Fitting a nanobody to human GVINP1

A glutamate on a helix of human interferon-induced very large GTPase 1 (GVINP1) sat cupped in a loop of the starting nanobody, held by hydrogen bonds from both side chains and backbone. All structures and binding outcomes here were computed predictions, and none came from an assay.

Target sequence: DKRLFVLSILGLQSSGKSTVLNALFGLQFTVSAGKCTQGAYMQLLKVEETFTEELGFDFVLAVDTEGLRAPEHSNKSKDRDNELVTFVIGLANLTLINIFGENPSEMQDILQIVVQAFLRMKQVKIFPSCLFVHQNVGEATATDQTMDGRRRLEQKLDEMAAIAAEQEQCLDVTCFSDVIRFDVNTHVYYFAHLWDGNPPMAPPNPRYSHNVQQLKSRILMTATQESRGNIMKISDVKSRVQ

Starting nanobody: QVQLQESGGGLVQPGSSLRLSCAASGFTFDYYGMHWVRQAPGKGPEWVSSISKSGGYTKYATSVKGRFSISRDNPSKTLYLQMNSLRPEDSAVYYCAAGIMYDSSGSPDYRGQGTQVTVSS

In silico complex, binder last:
């Protein structure tokens, strides 16, 4: 009976996902959402009744995963992470892909998992939205949205889409934009360091607050657009989560 | 760089009217629901009114319903509160706030510095 906009965040363990969620929502909210059996945590956030008719939803379900860990070479650990990512992406109206810092290995790991999951969603004709959040990068990258950083991310996503397409025998996929609706200029947000210096002695980085506002505005815009046809009821989400 | 700047407060007599304004910058005003919240000395914050992003839906606290009117002008990124038939218990600092969520445990996403309204004879 109540409409639910599902927002999830994915990223590697210790990648600052909680910091992003706290910045987006300001305060922790106590809600009646249940814990997912696949290692995800959910919080139900109530939208003020005055706003619900225009937004098209009554609640936001914030889904936070325990963090993806591809530590050792256990095939069961990889299968668990793939199942979790597929479940979360399939449940969410909008997924934030959180990348912390500039470590190429960590970026490769999360992007590989995410691209595969979106390709699987495409094969079953589910087209969720995503945004990439690249945290704790240098000030120049966070403030001017450099073409070099965006181009490198786009190239890596395209390479991984081509690899995944070959593995899944999807001949109509040659780049990441063939997998989901994606524009590297509008779907990637860069965040500077949270503090100017080392916490707790450093003041908050003012550019972090600006980037959070831009992300909040984009999330609201996406939610308004998605509410036209794909908003689930709470009862539907409960049955899918089991 | 989000800024919410309230204005229009002052000292007035009971029964008077005031119109508060809140100029917004630094965010996409059209996507946010807006609120007025007030705080009297020695008391906690009190929600006064909310308005949806288009202005089509409004809600008021029981203590001000019928006397106050909230409105917004999205092209100029300005929120208003028309306060009529002011009473001494309306004396408070009035804050505008932005966010789609507001509950007893939380604060809105953004809040201004406030403008003082004092109603006294």
């Amino acid at each position: 009976d109540k409409r639910l906009f599902v927002l999830s965040i994915l990223g590697l363990q210790s990648s600052g996902k909680s910091t992003v969620l706290n910045a987006l929502f300001g305060l922790q909210f106590t809600v009646s959402a249940g814990k997912c059996t696949q290692g995800a945590y959910m919080q139900l956030l109530k939208v003020e009744e005055t706003f619900t008719e225009e937004l098209g939803f009554d609640f936001v379900l914030a889904v936070d995963t325990e963090g993806l860990r591809a530590p050792e070479h256990s095939n069961k650990s990889k299968d668990r992470d793939n199942e979790l990512v597929t479940f979360v992406i399939g449940l969410a109206n909008l997924t934030l892909i959180n990348i912390f810092g500039e470590n190429p290995s960590e970026m490769q790991d999360i992007l590989q998992i995410v691209v595969q999951a979106f390709l699987r969603m495409k094969q079953v004709k589910i087209f969720p939205s995503c945004l990439f959040v690249h945290q704790n990068v240098g000030e120049a990258t966070a403030t001017d949205q450099t073409m070099d950083g965006r181009r490198r991310l786009e190239q890596k996503l395209d390479e991984m889409a081509a690899i995944a397409a070959e593995q899944e025998q999807c001949l109509d996929v040659t780049c990441f934009s063939d997998v989901i609706r994606f524009d590297v200029n509008t779907h990637v947000y860069y965040f500077a360091h949270l503090w100017d210096g080392n916490p707790p002695m450093a003041p908050p980085n003012p550019r972090y607050s600006h980037n959070v506002q831009q992300l909040k505005s984009r999330i609201l815009m996406t939610a308004t657009q998605e509410s036209r046809g794909n908003i689930m009821k709470i009862s539907d989400v409960k049955s899918r989560v089991q | 760089q989000v800024q919410l700047q309230e204005s229009g407060g002052g000292l007035v007599q009971p029964g008077s009217s005031l119109r508060l304004s809140c100029a917004a910058s630094g965010f996409t005003f059209d996507y946010y629901g807006m609120h007025w919240v007030r705080q009297a000395p020695g008391k906690g914050p009190e929600w006064v009114s909310s308005i949806s992003k288009s202005g089509g839906y409004t809600k008021y606290a029981t203590s001000v319903k019928g006397r106050f009117s909230i409105s917004r002008d999205n092209p100029s990124k300005t929120l208003y509160l028309q306060m009529n038939s002011l009473r001494p218990e309306d004396s408070a600092v009035y804050y505008c706030a932005a966010g789609i969520m507001y509950d007893s445990s939380g604060s809105p996403d953004y809040r201004g510095q406030g403008t003082q309204v004092t109603v006294s004879s």

With each chain numbered sequentially, not by an antibody scheme, that glutamate was E54, and it met S52, K53 and S54 in the binder's CDR2 loop. In CDR3, I100 lay against target F51, L55, F57 and L220, M101 covered a hydrophobic patch of target F25, L45 and V60, and D109 formed a salt bridge with target K216. The CDR1 tyrosines Y31 and Y32 leaned on the target helix bearing L220.

The first step combined M101F with the framework swap R111W, and the modelled interaction got weaker. M101 had rested on the hydrophobic patch, while R111 had no regular partner. With both aromatic rings added, the nanobody could not be placed reliably, so neither swap could be singled out.

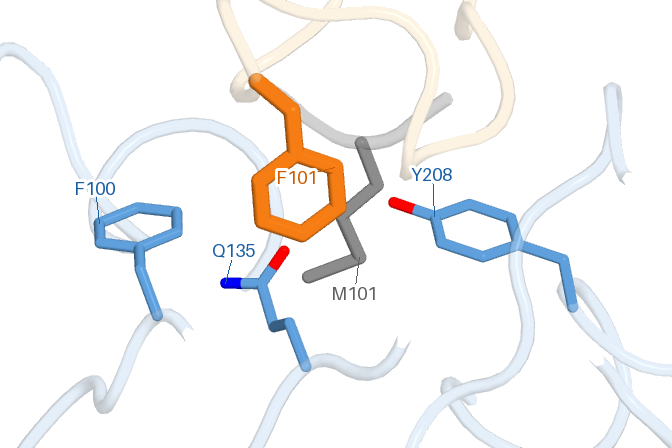
M101F near target F100, Q135 and Y208, with the old binder laid onto the new pose, the old side chain gray, the new one orange and target residues blue. These views use one predicted model apiece and draw its polar contacts as dashes; the discussion ignores those that don't recur across predictions.

Next came M101L and D103I, which were predicted to weaken binding. Leucine kept position 101 hydrophobic, and isoleucine removed a CDR3 charge that had no lasting contact with the target. The resulting pose was too uncertain to explain the loss, and the starting design stayed ahead.

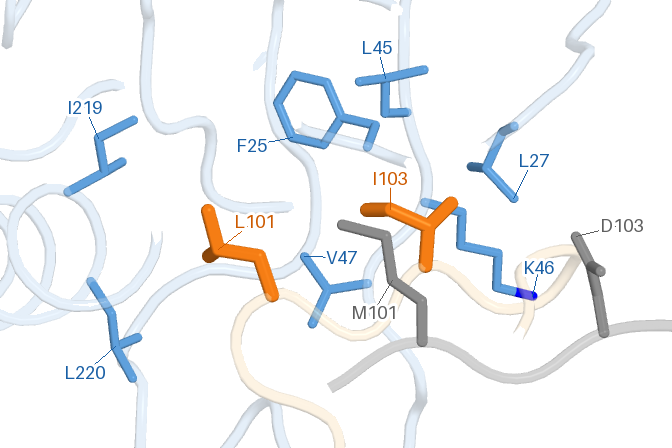
M101L and D103I with target F25, L27, L45, K46, V47, I219 and L220, the old binder overlaid on the new pose.

With T28E, K59R and Y102T, the modelled interaction got stronger. Binder K59 had paired with target E49, whereas arginine formed salt bridges with both E48 and E49 and hydrogen-bonded to T50. Its broad charged tip probably suited this acidic stretch. Binder Y102 had only grazed target E48, but T102 settled against it and made a backbone-to-backbone hydrogen bond with target K46. Position 28 remained peripheral. All three swaps were carried into the best design so far, sharing the credit.

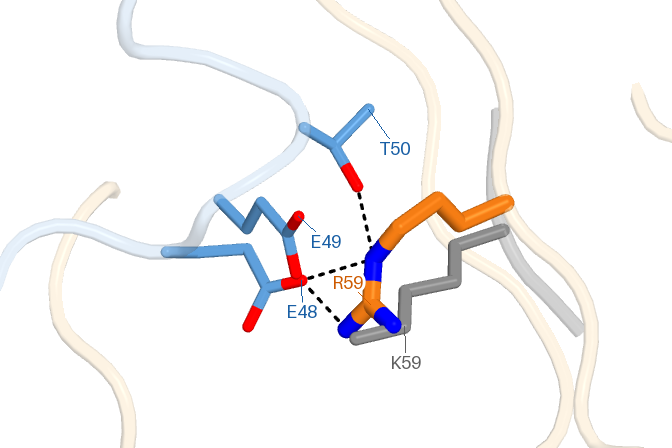
K59R beside target E48, E49 and T50.

M34V, I51S and M101K together were predicted to weaken binding greatly, and were dropped. Binder M34 and I51 had hardly reached the target, but these positions usually help fill a nanobody's core. Lysine put a charge where methionine had met target L45, V47 and V60. A loosened fold or a misplaced charge could have been responsible, though no dependable pose emerged to tell.

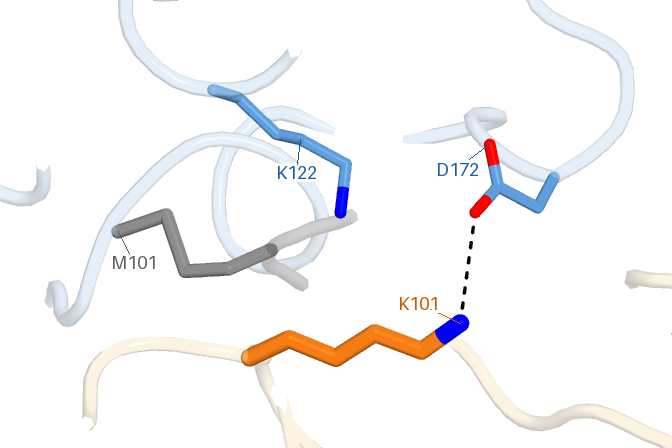
M101K with target K122 and D172, the old binder overlaid on the new pose.

The step with F27Y, S52N and D103T made the modelled interaction much weaker. Of the binder residues replaced, only S52 had been closely engaged, hydrogen-bonding to target E54. The longer asparagine may have fitted poorly around that glutamate, but this was a guess, given the accompanying swaps and an unsettled pose.

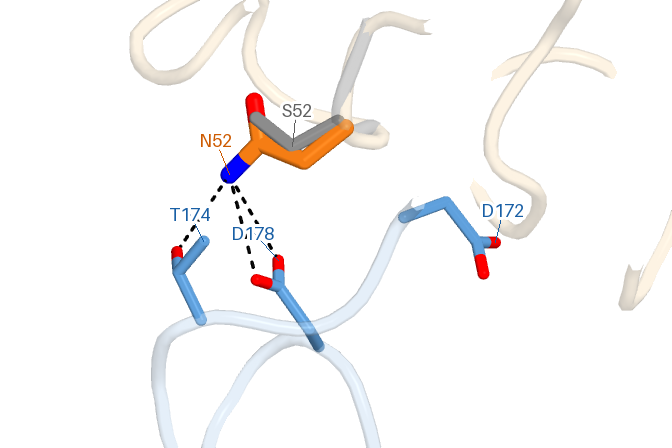
S52N with target D172, T174 and D178, the old binder overlaid on the new pose.

E28T, M101L and S107H were predicted to strengthen binding slightly. Leucine kept methionine's contacts with target L45 and V47 but gave up V60. The restored T28 brushed target S217, and H107 brushed target G26, where serine had lacked a partner. Elsewhere, binder Y31 gained contact with S217 and binder S105 hydrogen-bonded to the backbone of target K46, so the benefit may have come from small adjustments across the interface. This became the best design so far.

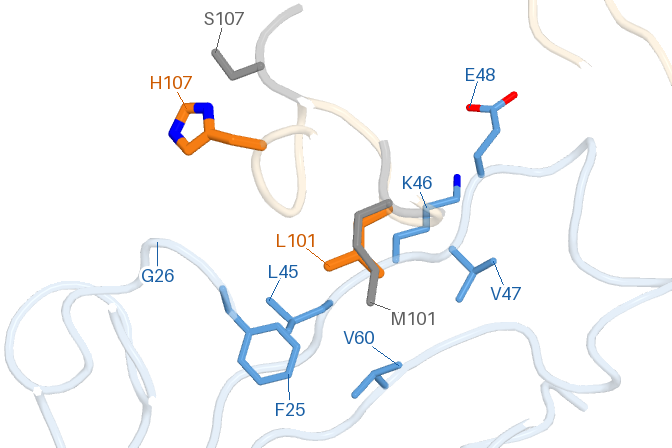
M101L and S107H among target F25, G26, L45, K46, V47, E48 and V60.

After D30S, R59N and H107E, the modelled interaction was weaker. Binder R59 had held target E48 by a salt bridge and T50 by a hydrogen bond. The nanobody now took a different pose, with N59 bonded to the backbone of target L171. Since positions 30 and 107 made little or no contact in either design, losing the positive charge beside the acidic stretch was a plausible cause.

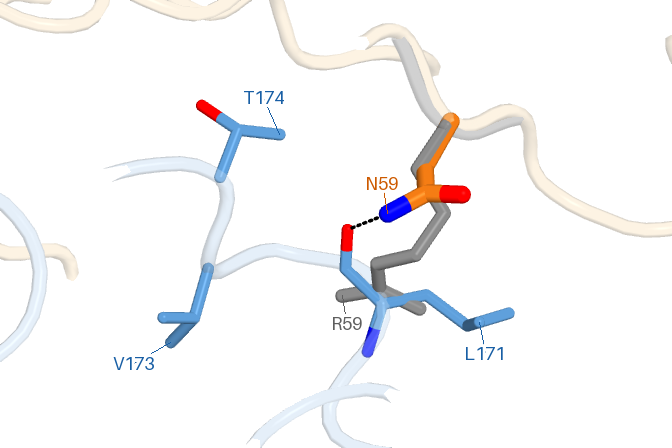
R59N with target L171, V173 and T174, the old binder overlaid on the new pose.

Pairing Y95F in the framework with A98R at the base of CDR3 was predicted to weaken binding sharply. Neither original residue had consistently touched the target, and the variant had no trustworthy placement, so contacts left the result unexplained.

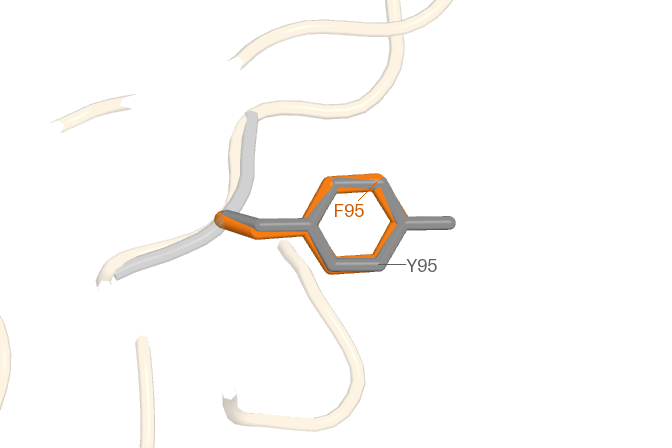
Y95F, the old binder overlaid on the new pose, with no target residue near enough to draw.

H35N and L101F left the modelled interaction essentially unchanged. Phenylalanine spread further over the target's hydrophobic patch, adding F25 and V60 to L45 and V47. Meanwhile, N35 scarcely reached target F51, on which histidine had rested, and binder R59 lost its hydrogen bond to target T50. Gains and losses may have cancelled, and neither swap was kept.

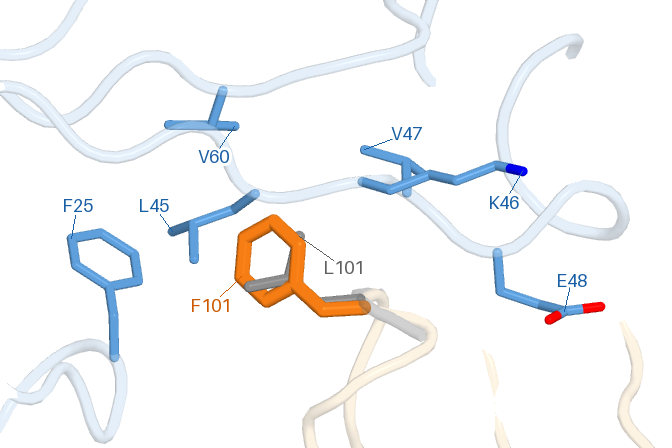
L101F with target F25, L45, K46, V47, E48 and V60.

Combining T28E, D30S and L101F made the modelled interaction slightly weaker. F101 again covered more than leucine had, reaching target F25, K46 and V60 as well. E28 only skimmed target Q213 and S217, and position 30 stayed unengaged. The contacts did not account for the dip, a reminder that touching more of a target need not improve predicted binding.

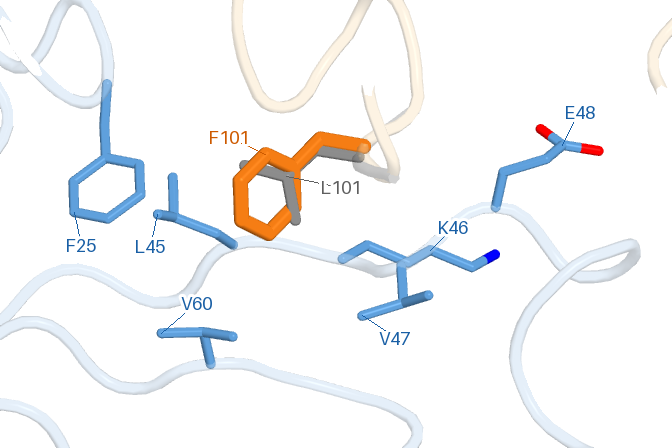
L101F alongside target F25, L45, K46, V47, E48 and V60.

T28E, A98R, H107R and P108F were predicted to strengthen binding a little, giving a new best design so far. E28 now hydrogen-bonded to target S217, which threonine had merely brushed, and binder Y32 bonded to that serine too. R107 grazed target G26 as histidine had, and position 108 still lacked a partner. There were apparent costs: R98 brought a positive charge near target K216, and binder I100 lost contact with target F51 and L55. The bonds to S217 may have outweighed these, but no swap was isolated, and both T28E and A98R had fared worse in other company.

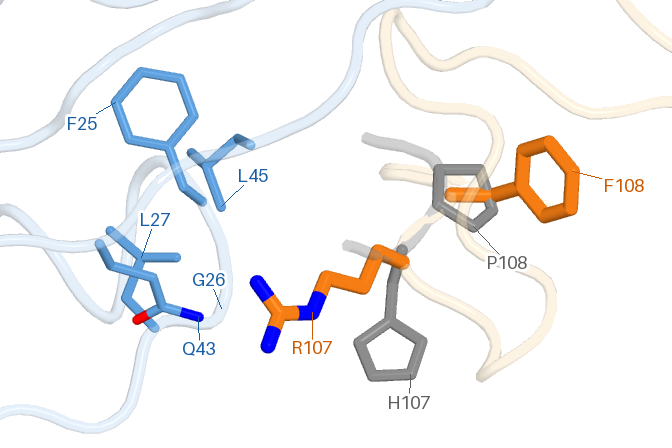
H107R and P108F near target F25, G26, L27, Q43 and L45.

With D30S, L101F and S104E, predicted binding stayed about level. The phenyl ring again added target F25, K46 and V60 to leucine's contacts, and binder R59 regained its salt bridge with target E49. Positions 30 and 104 had no firm contact before or after. The extra contacts brought no clear benefit, and the swaps were set aside.

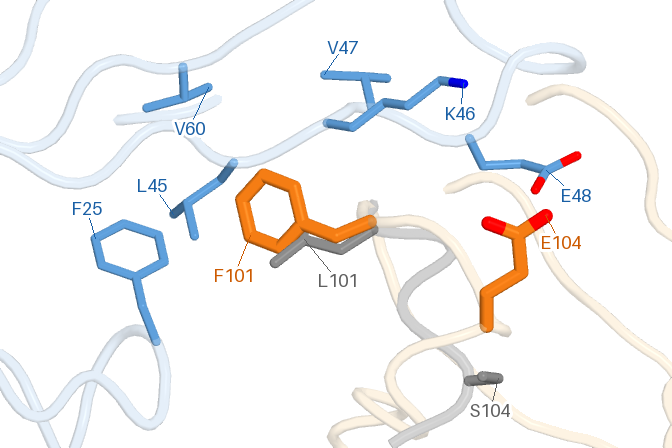
L101F and S104E with target F25, L45, K46, V47, E48 and V60.

Introducing H35W and D109W made the modelled interaction weaker. W35 lay against target E48 and F51, just as histidine had. W109 still touched target K216, and its backbone hydrogen-bonded to Q213 and K216, but aspartate's salt bridge was gone. Losing that charge pair may have mattered, as may the hydrogen bonds lost from binder Y32 to the S217 backbone and from binder R59 to T50.

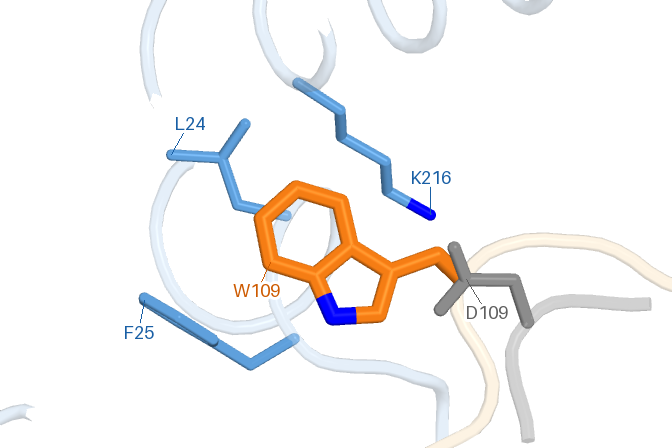
D109W beside target L24, F25 and K216.

L101Y, made on its own, was predicted to weaken binding greatly. Leucine had nestled against target L45 and V47, while the tyrosine variant found no convincing pose. Because phenylalanine had been tolerated in the same design, albeit alongside other swaps, ring size alone seemed an unlikely cause. More probably, tyrosine's hydroxyl was hard to accommodate on the hydrophobic patch.

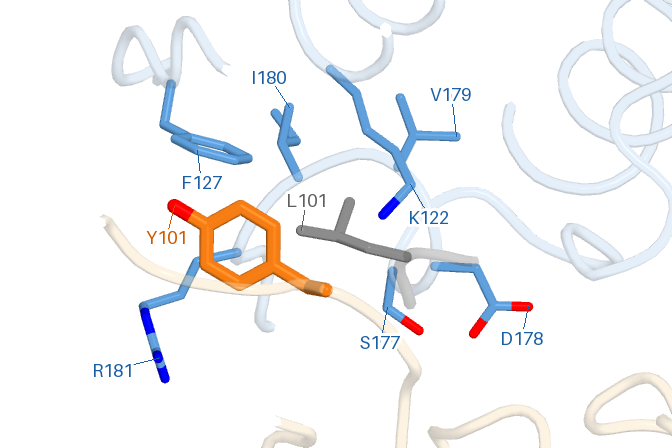
L101Y with target K122, F127 and S177 through R181, the old binder overlaid on the new pose.

The best design overall carried T28E, K59R, A98R, M101L, Y102T, S107R and P108F relative to the start. Its modelled interaction was far stronger than the starting nanobody's, although the interface was predicted with only moderate confidence.

Final nanobody: QVQLQESGGGLVQPGSSLRLSCAASGFEFDYYGMHWVRQAPGKGPEWVSSISKSGGYTRYATSVKGRFSISRDNPSKTLYLQMNSLRPEDSAVYYCARGILTDSSGRFDYRGQGTQVTVSS

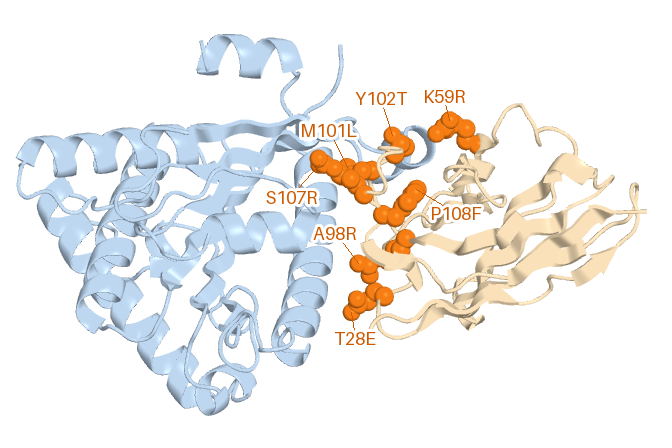
The whole final complex, with the target pale blue, the binder pale orange and side chains that differ from the start as orange spheres.

Against this target, the predictions favored a hydrophobic CDR3 center surrounded by polar anchors. Binder I100 and L101 covered target L45, V47 and L220, with the I100 backbone bonded to target E48 and the small T102 resting on that glutamate. Around them, binder S52, K53 and S54 cradled target E54, arginine at 59 paired with target E48, and aspartate at 109 paired with target K216. In CDR1, E28 and Y32 offered hydrogen bonds to target S217, while the rings of Y31 and H35 met target M221 and F51, respectively.

The clearest thing to avoid was tyrosine at 101, and designs with phenylalanine there never came out ahead. On the less certain evidence of combined swaps, the predictions also favored keeping charge out of position 101, leaving a small serine at 52, and preserving the positive charge at 59 and the negative charge at 109.